Designing a minibinder against an Activator of Hsp90 ATPase homologue

The target was the Activator of Hsp90 ATPase homologue 1/2-like C-terminal domain-containing protein from Actinomycetes.

Target sequence: MADDTFTVRRIYRAPRELVFACMTEPEHLTHFWGPTGTSTPLEGIVVELRPGGAFETTMVNDVDGSEYRMRAEYTDVEAPRFLAWREVDSGVHTSLTFVDLGDGTTEVVTHQRGLPPEYRTPEARAGWQTALERGVTYVEDLARQPKEPS

Starting minibinder sequence: SKRERNLSRAMIAALFIVNVAAPDFTGEQKKKVYKGVRENVDEVLKIMEGDPEEYYKKLKELVEKIIKEVREAS

Here is the predicted structure of the unmutated complex.
Amino acid sequence: MADDTFTVRRIYRAPRELVFACMTEPEHLTHFWGPTGTSTPLEGIVVELRPGGAFETTMVNDVDGSEYRMRAEYTDVEAPRFLAWREVDSGVHTSLTFVDLGDGTTEVVTHQRGLPPEYRTPEARAGWQTALERGVTYVEDLARQPKEPS
Amino acid sequence: SKRERNLSRAMIAALFIVNVAAPDFTGEQKKKVYKGVRENVDEVLKIMEGDPEEYYKKLKELVEKIIKEVREAS
């Protein structure tokens, strides 16, 4: 039986509340969401942060402008420790567990299940790893350089 | 529509394949690959409607063929 799950753990050098905010606020998501070679325009992001609320993005290929609309519904919202959603079209369920490590850092455990075969390939895994790397970089940069008053 | 969704899924898979198989390609070369995938839309859609365990292999073979053609033309 093919394994349709994926789990990865990443440590963010950032407080749990900031990591959670970055994963749930469109003005943050637009800076890092999606694999290398894509953009996620702010105007395409919908976040209705409650169980049953919409979570939607438009992924744009930077090279040719082709688009993919991700439409999901949150299944769990337990700020700042747990967030989960299900993609409407694919049925893929993604959860994020945010563990405060007590030293100003946060471990995020990402778990996905119901992955279709094309998402379980080495190429897809490599692509989603670039998205995770973008997210870690963005959040850690934000944590090190607090926003200045303008 | 199902047709639009399947094409979008195939284009995402193509992006993943290009990033691994042709990381050295310029934006112009990548654009030619994506154009090639879209120009093969009937074959792509037929592949995506097939056996889920097989369609990624077939899609990957198509995309890698197009990558080879773009590489040889440059």

All structures and effects on binding here were computed from predictions of the interface, not measured.

Step 1. With I12F, in the binder's first helix, predicted affinity rose. The isoleucine had rested against target M59 and Y68, and the phenylalanine kept both while also reaching target P35 and W128. An aromatic ring is a reasonable match for such a nonpolar, partly aromatic patch, although the added reach may not have been the cause of the gain. This variant became the template, the best design so far and the base for further substitutions.

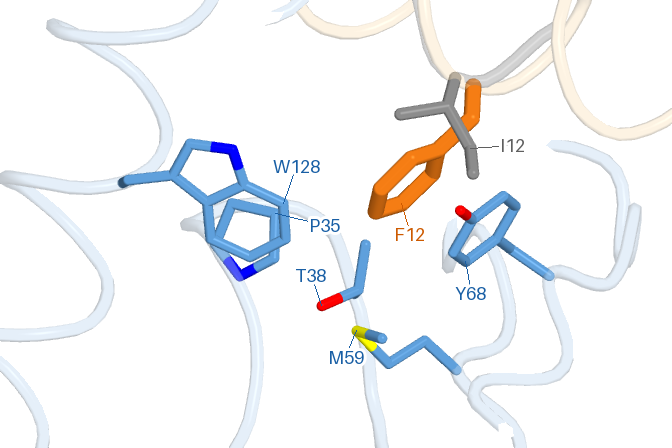
I12F beside target P35, M59, Y68 and W128, with the old side chain in gray, the new one in orange and target residues in blue. In every panel, a dashed line is a polar contact in that particular model; the discussion ignores those that don't recur across predictions.

Step 2. F16W+Y34K was computed to be strongly unfavorable. In the template, binder F16 on the first helix lay among target P35, E123, A124, G127 and W128, while binder Y34 on the second helix met target N61, V63 and D64. The variant could not be placed reliably on the target, so its contacts were unknown. Tryptophan may have been too bulky, or lysine a poor replacement for the tyrosine ring, but the two effects could not be separated. Neither substitution was kept.

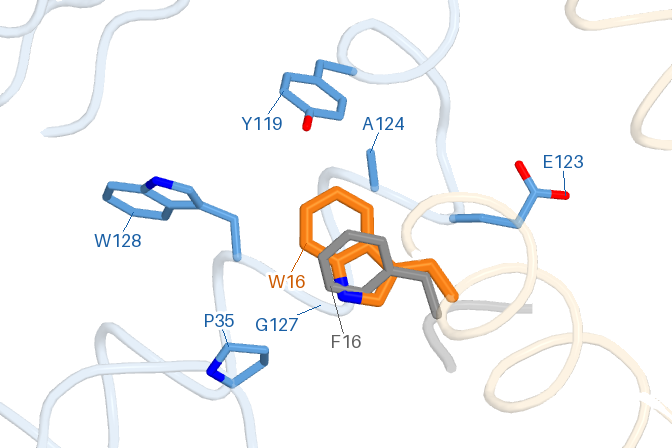
F16W among target P35, E123, A124, G127 and W128.

Step 3. K30V, on the second helix, made predicted affinity fall sharply and was dropped. Valine touched target V63 just as lysine had, and the differences appeared on the binder's first helix. There, F12 traded target P35 for N61, L15 lost target N61, and N19 lost its hydrogen bond to the backbone of target T36. A short, branched residue that is less comfortable in a helix may have shifted how the binder sat.

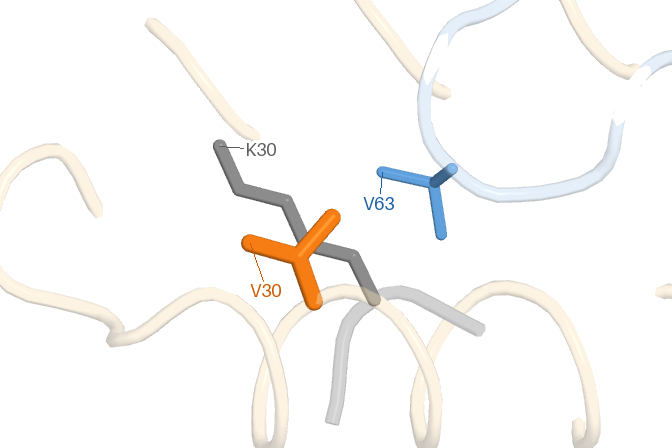
K30V next to target V63.

Step 4. Under S8K+Y56H, the modelled interface deteriorated greatly, and the template stayed as it was. Binder S8 had hydrogen bonded to the backbone of target E67, whereas lysine only grazed target E67 and Y68. On the third helix, histidine preserved the tyrosine's contact with target T121 and its hydrogen bond to E123, but no longer reached E118. Binder Y55 also lost its hydrogen bond to target E118, while binder L15 gained target T38. Either the missing backbone bond or the looser hold on E118 could have been responsible.

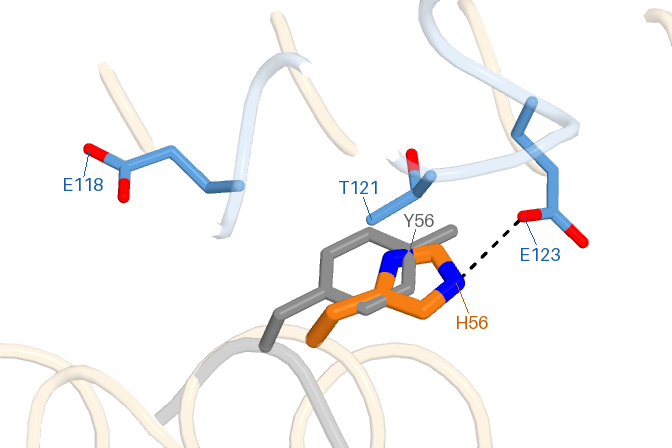
Y56H with target E118, T121 and E123.

Step 5. R9K+R38D left predicted affinity about the same and was not carried forward. Binder R9 had formed a salt bridge with target E118, and binder R38 another with target D64. The lysine made only glancing contact with target Y68 and E118, and the aspartate found no lasting partner. Both bridges therefore seemed dispensable, perhaps because charged groups at a protein surface can be satisfied nearly as well by water.

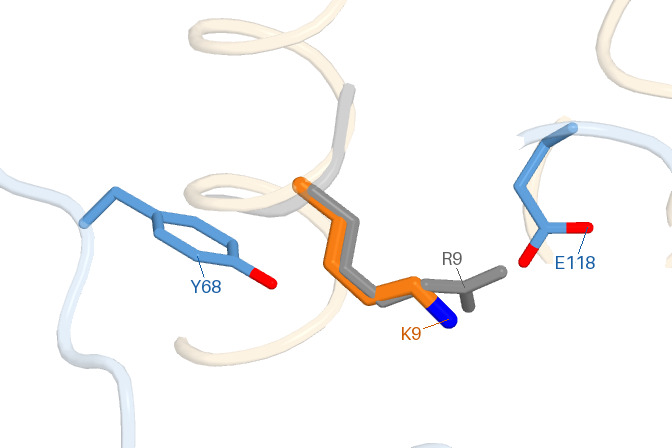
R9K near target Y68 and E118.

Step 6. F12V was computed to be roughly neutral, so the template kept its phenylalanine. Valine held on to target M59 and Y68 but gave up P35 and W128, leaving it with the same partners as the original isoleucine. The contacts thus did not explain why phenylalanine outranked isoleucine yet only matched valine, and size alone was a poor guide at this position.

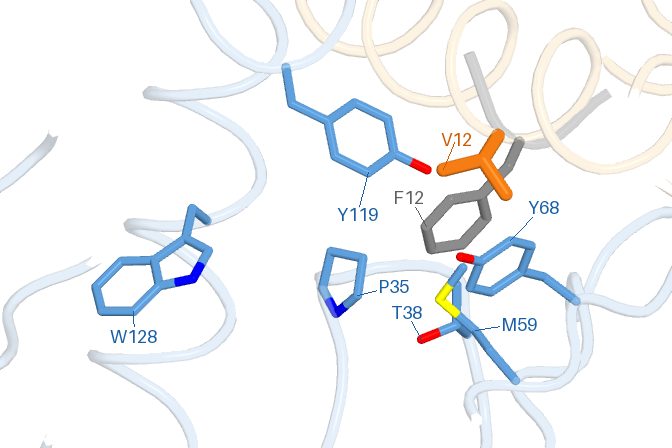
F12V facing target P35, M59, Y68 and W128.

Step 7. Predicted affinity was lower with K30Y, which was set aside. Tyrosine still lay against target V63, and binder L15 picked up target T38, so no lost contact accounted for the decline. Since both a small branched residue and a large aromatic one had fared worse here, lysine's flexibility or its positive charge may have mattered near a target loop carrying the acidic D62 and D64.

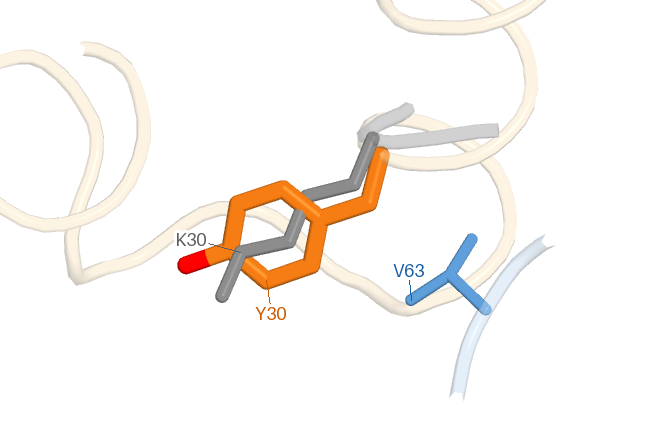
K30Y alongside target V63.

Step 8. With F16L+G27R, the modelled interface improved, and both substitutions entered the template. Leucine retained target P35, E123 and A124 while letting go of G127 and W128. On the second helix, glycine had scarcely reached target V63, but arginine leaned against it and hydrogen bonded to the backbone of target D62 and V63. Binder L15 also gained target T38. A firmer hold on the acidic loop or an easier fit at binder position 16 could explain the gain, but neither substitution was tested alone.

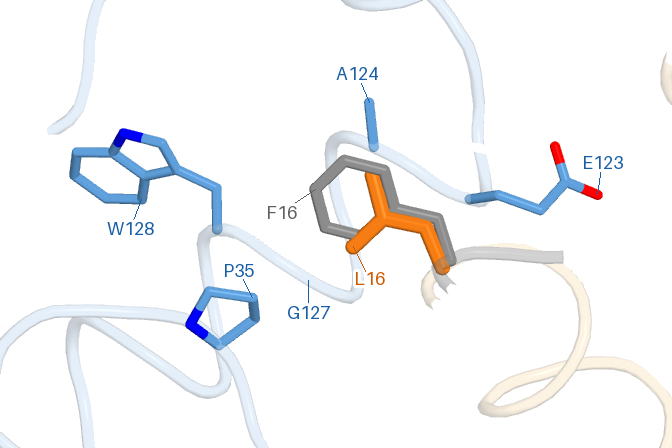
F16L among target P35, E123, A124, G127 and W128.

Step 9. S8F+K31E was computed to be unfavorable against the new template and was discarded. Phenylalanine exchanged the serine's hydrogen bond to the backbone of target E67 for contact with target Y68. On the second helix, glutamate touched target V63 as lysine had, but brought negative charge toward an already acidic loop. Repulsion was one plausible cause, and the loss of the serine's bond, shared with step 4, was another.

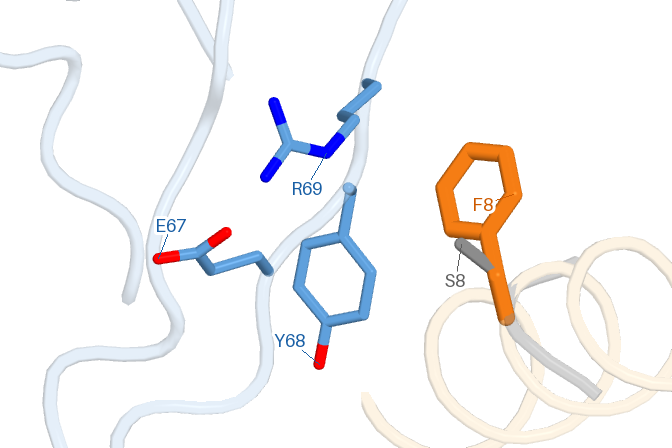
S8F beside target E67, Y68 and R69.

Step 10. After E43L+K58R, predicted affinity was essentially unchanged, and neither substitution was retained. These binder positions, on the second and third helices, had no persistent contact with the target before or after. The result fitted their location away from the interface, where even removing a charge may count for little.

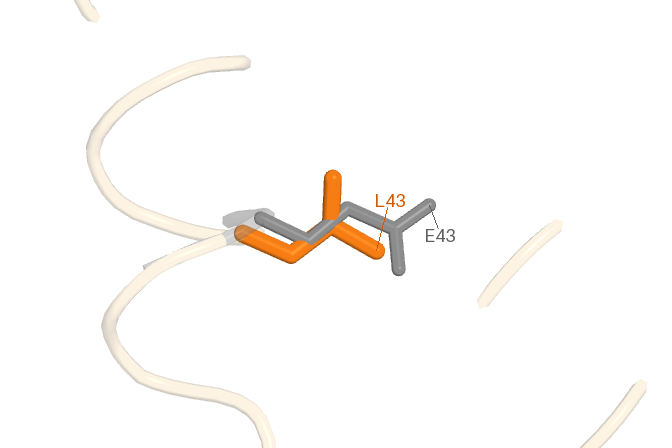
E43L on the binder, with no target residue near enough to be drawn.

Step 11. L15H+R27F lowered predicted affinity and was not kept. Binder L15 had rested on target T38 and N61. Histidine instead lay against target G37 and T38 and hydrogen bonded to N61 and the backbone of T36, while binder R38 gained a bond to target S66. Phenylalanine at binder position 27 stayed in touch with target V63 but lost the arginine's bonds to the loop backbone. The new hydrogen bonds may have failed to repay that loss, or the cost of taking a polar histidine out of water.

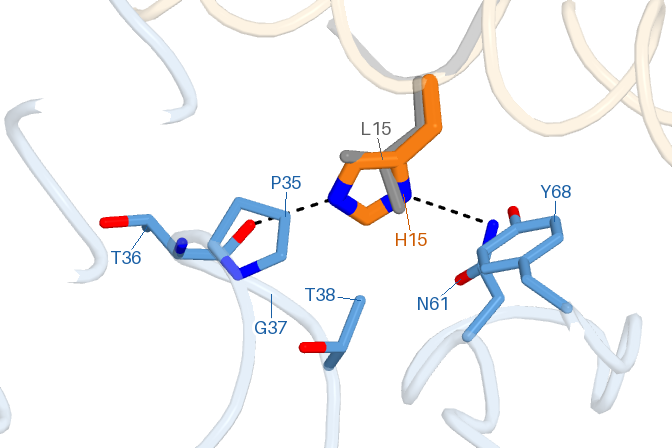
L15H with target T36, G37, T38 and N61.

Step 12. R9Y+N19T, both on the first helix, had little effect on predicted affinity, and the template stood. Tyrosine replaced the arginine's salt bridge to target E118 with close contact against target Y68 and E118. Threonine lost the asparagine's hydrogen bond to the backbone of target T36. Elsewhere, binder E53 met target P117 and binder L16 slipped away from target A124. Neither polar interaction appeared essential, although gains could have masked losses.

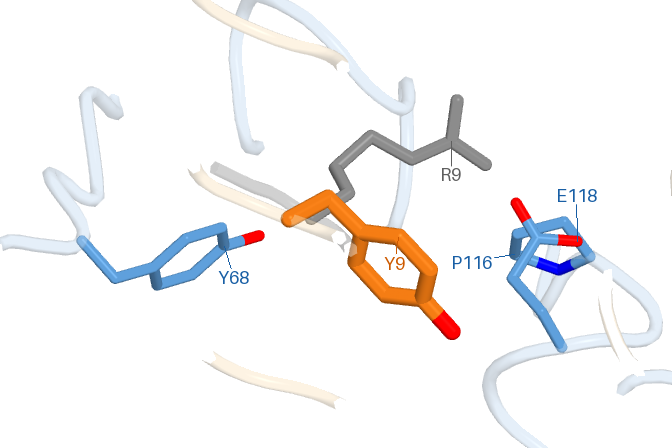
R9Y near target Y68, P116 and E118.

Step 13. Predicted affinity held steady with R27Y, so arginine remained in the template. Tyrosine kept both the contact with target V63 and the hydrogen bond to its backbone, but not the bond to target D62. Binder R5 also lost its packing against target D89, as did binder L16 against target A124. A positive charge at position 27 was apparently optional. Comparison with phenylalanine suggested that bonding to the loop backbone mattered more, though that variant had also carried L15H.

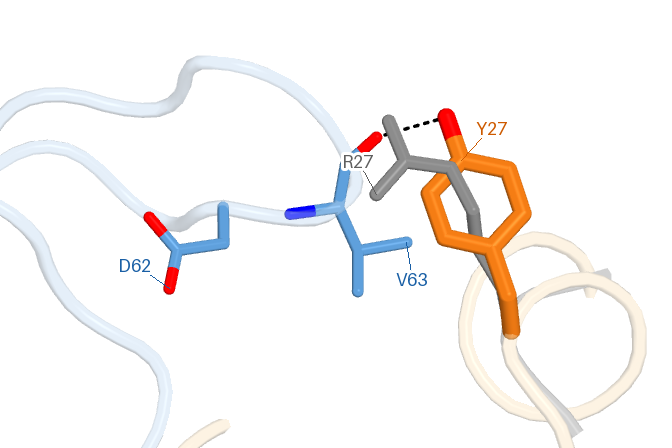
R27Y next to target D62 and V63.

Step 14. R38T was computed to be about neutral and was not adopted. The shorter threonine on the binder's second helix lost the salt bridge to target D64 and formed nothing stable in its place. As a single substitution, this was cleaner evidence than step 5 that the bridge added little to predicted affinity.

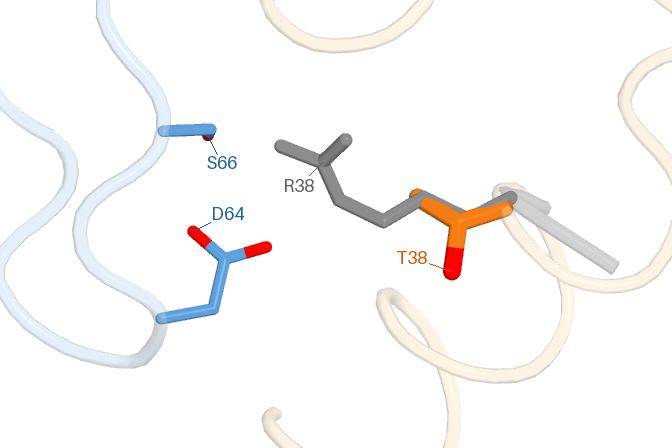
R38T near target D64 and S66.

Step 15. With L15M+R38L, the modelled interface neither improved nor deteriorated appreciably, and the template was unchanged. Methionine covered target T38 and N61 just as leucine had, as might be expected of a flexible, nonpolar side chain of similar size. Leucine at binder position 38 gave up the bridge to target D64, again with no evident penalty.

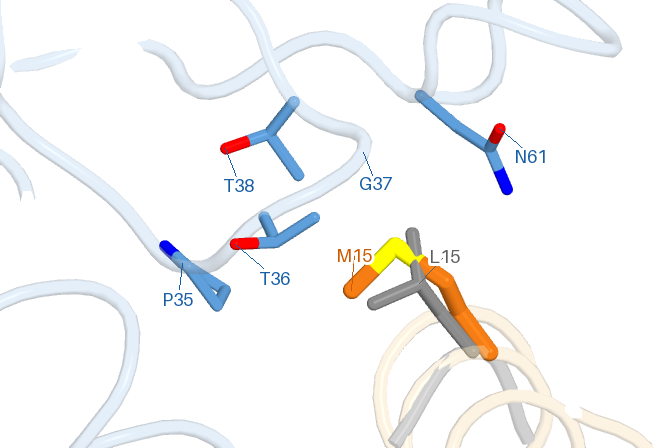
L15M beside target T36, G37, T38 and N61.

Step 16. M11R, on the first helix, left predicted affinity near that of the template and was not taken forward. Methionine had brushed target D64 and S66, while arginine only skimmed target Y68. Binder S8 also lost its hydrogen bond to the backbone of target E67, which cautioned against blaming that bond alone for the declines in steps 4 and 9.

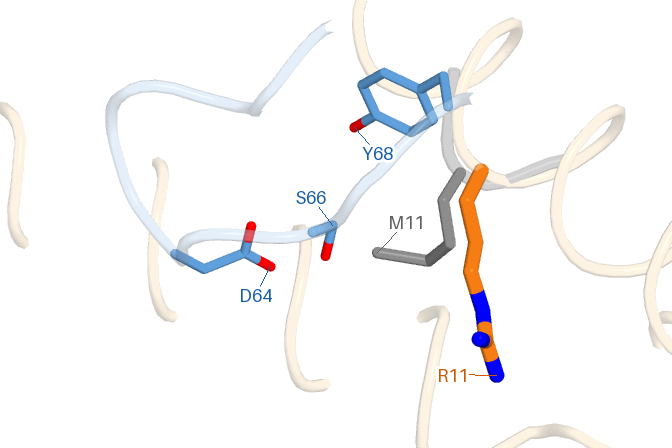
M11R with target D64, S66 and Y68.

Step 17. T26N+P52S, both in binder loops, made no clear difference to predicted affinity and was left out. Position 26 had no regular target partner in either form, and serine lost the proline's faint contact with target P117. Binder E53 touched P117 instead, while binder K60 lost its packing against target E123. These loop positions seemed peripheral to the interface.

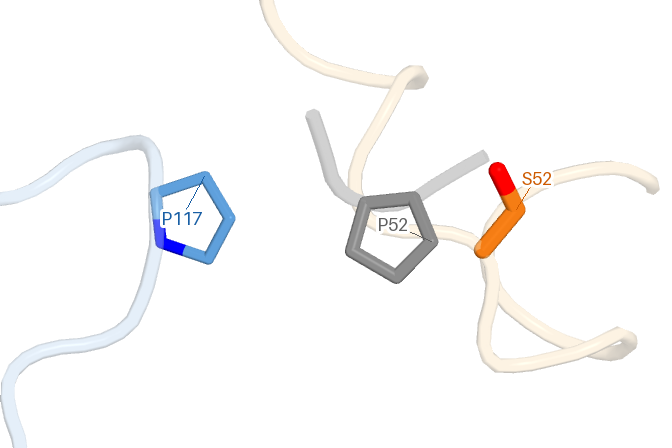
P52S near target P117.

Step 18. F12L+L15Y made the modelled interface deteriorate, so the template was retained. Leucine at binder position 12 kept target Y68 but lost P35 and M59. Tyrosine at position 15 kept target T38, left N61, reached P35 and hydrogen bonded to the backbone of T36. Meanwhile, binder L16 lost target P35, binder N19 lost its own bond to T36, and binder R38 gained one to target S66. The large tyrosine may have displaced its neighbors, or the leucine may have covered the nonpolar patch poorly.

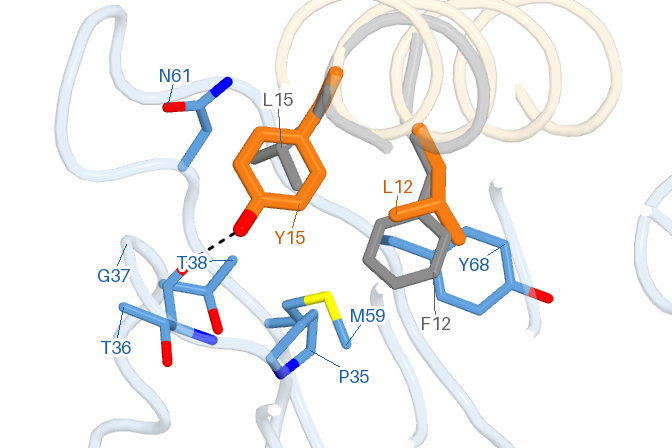
F12L+L15Y among target P35, T36, T38, M59, N61 and Y68.

The best design overall was the template from step 8, carrying I12F+F16L+G27R. Its interface was modelled with confidence, and its predicted affinity was far higher than that of the start.

Final sequence: SKRERNLSRAMFAALLIVNVAAPDFTREQKKKVYKGVRENVDEVLKIMEGDPEEYYKKLKELVEKIIKEVREAS

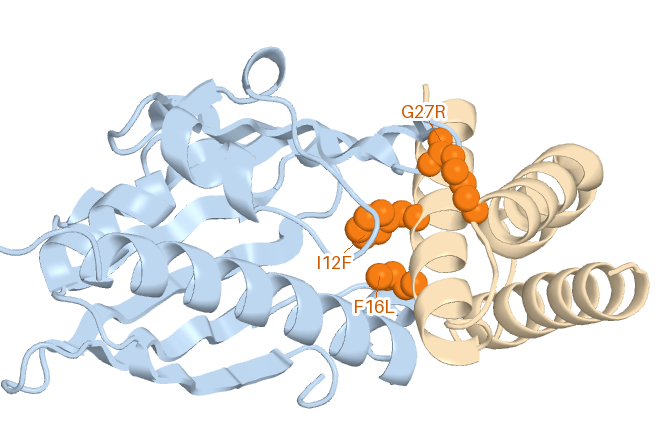
The whole final complex, with the target in pale blue, the binder in pale orange and the side chains that differ from the start as orange spheres.

Against this target, the predictions favored a nonpolar face on the binder's first helix. Position 12 covered target M59 and Y68 with phenylalanine or, about equally well, valine. Leucine or methionine at 15 suited target T38 and N61, and leucine at 16 fitted against target P35, E123 and A124. Beside the target's D62 to D64 loop, the favored designs had arginine or tyrosine at binder position 27, able to bond to the backbone, together with lysine at 30. They also retained binder S8, K31 and Y34, along with Y55, Y56 and K60 facing target E118 and E123, although none of these was tested alone. The salt bridges from binder positions 9 and 38 appeared replaceable.

The clearest things to avoid were valine and tyrosine at binder position 30. The predictions also disfavored F16W+Y34K and S8K+Y56H strongly, and S8F+K31E, L15H+R27F and F12L+L15Y less severely, without singling out either member of any pair. Overall, they favored moderately sized nonpolar side chains at 15 and 16, a hydrogen bond donor at 27, and lysines kept beside the target's acidic loop.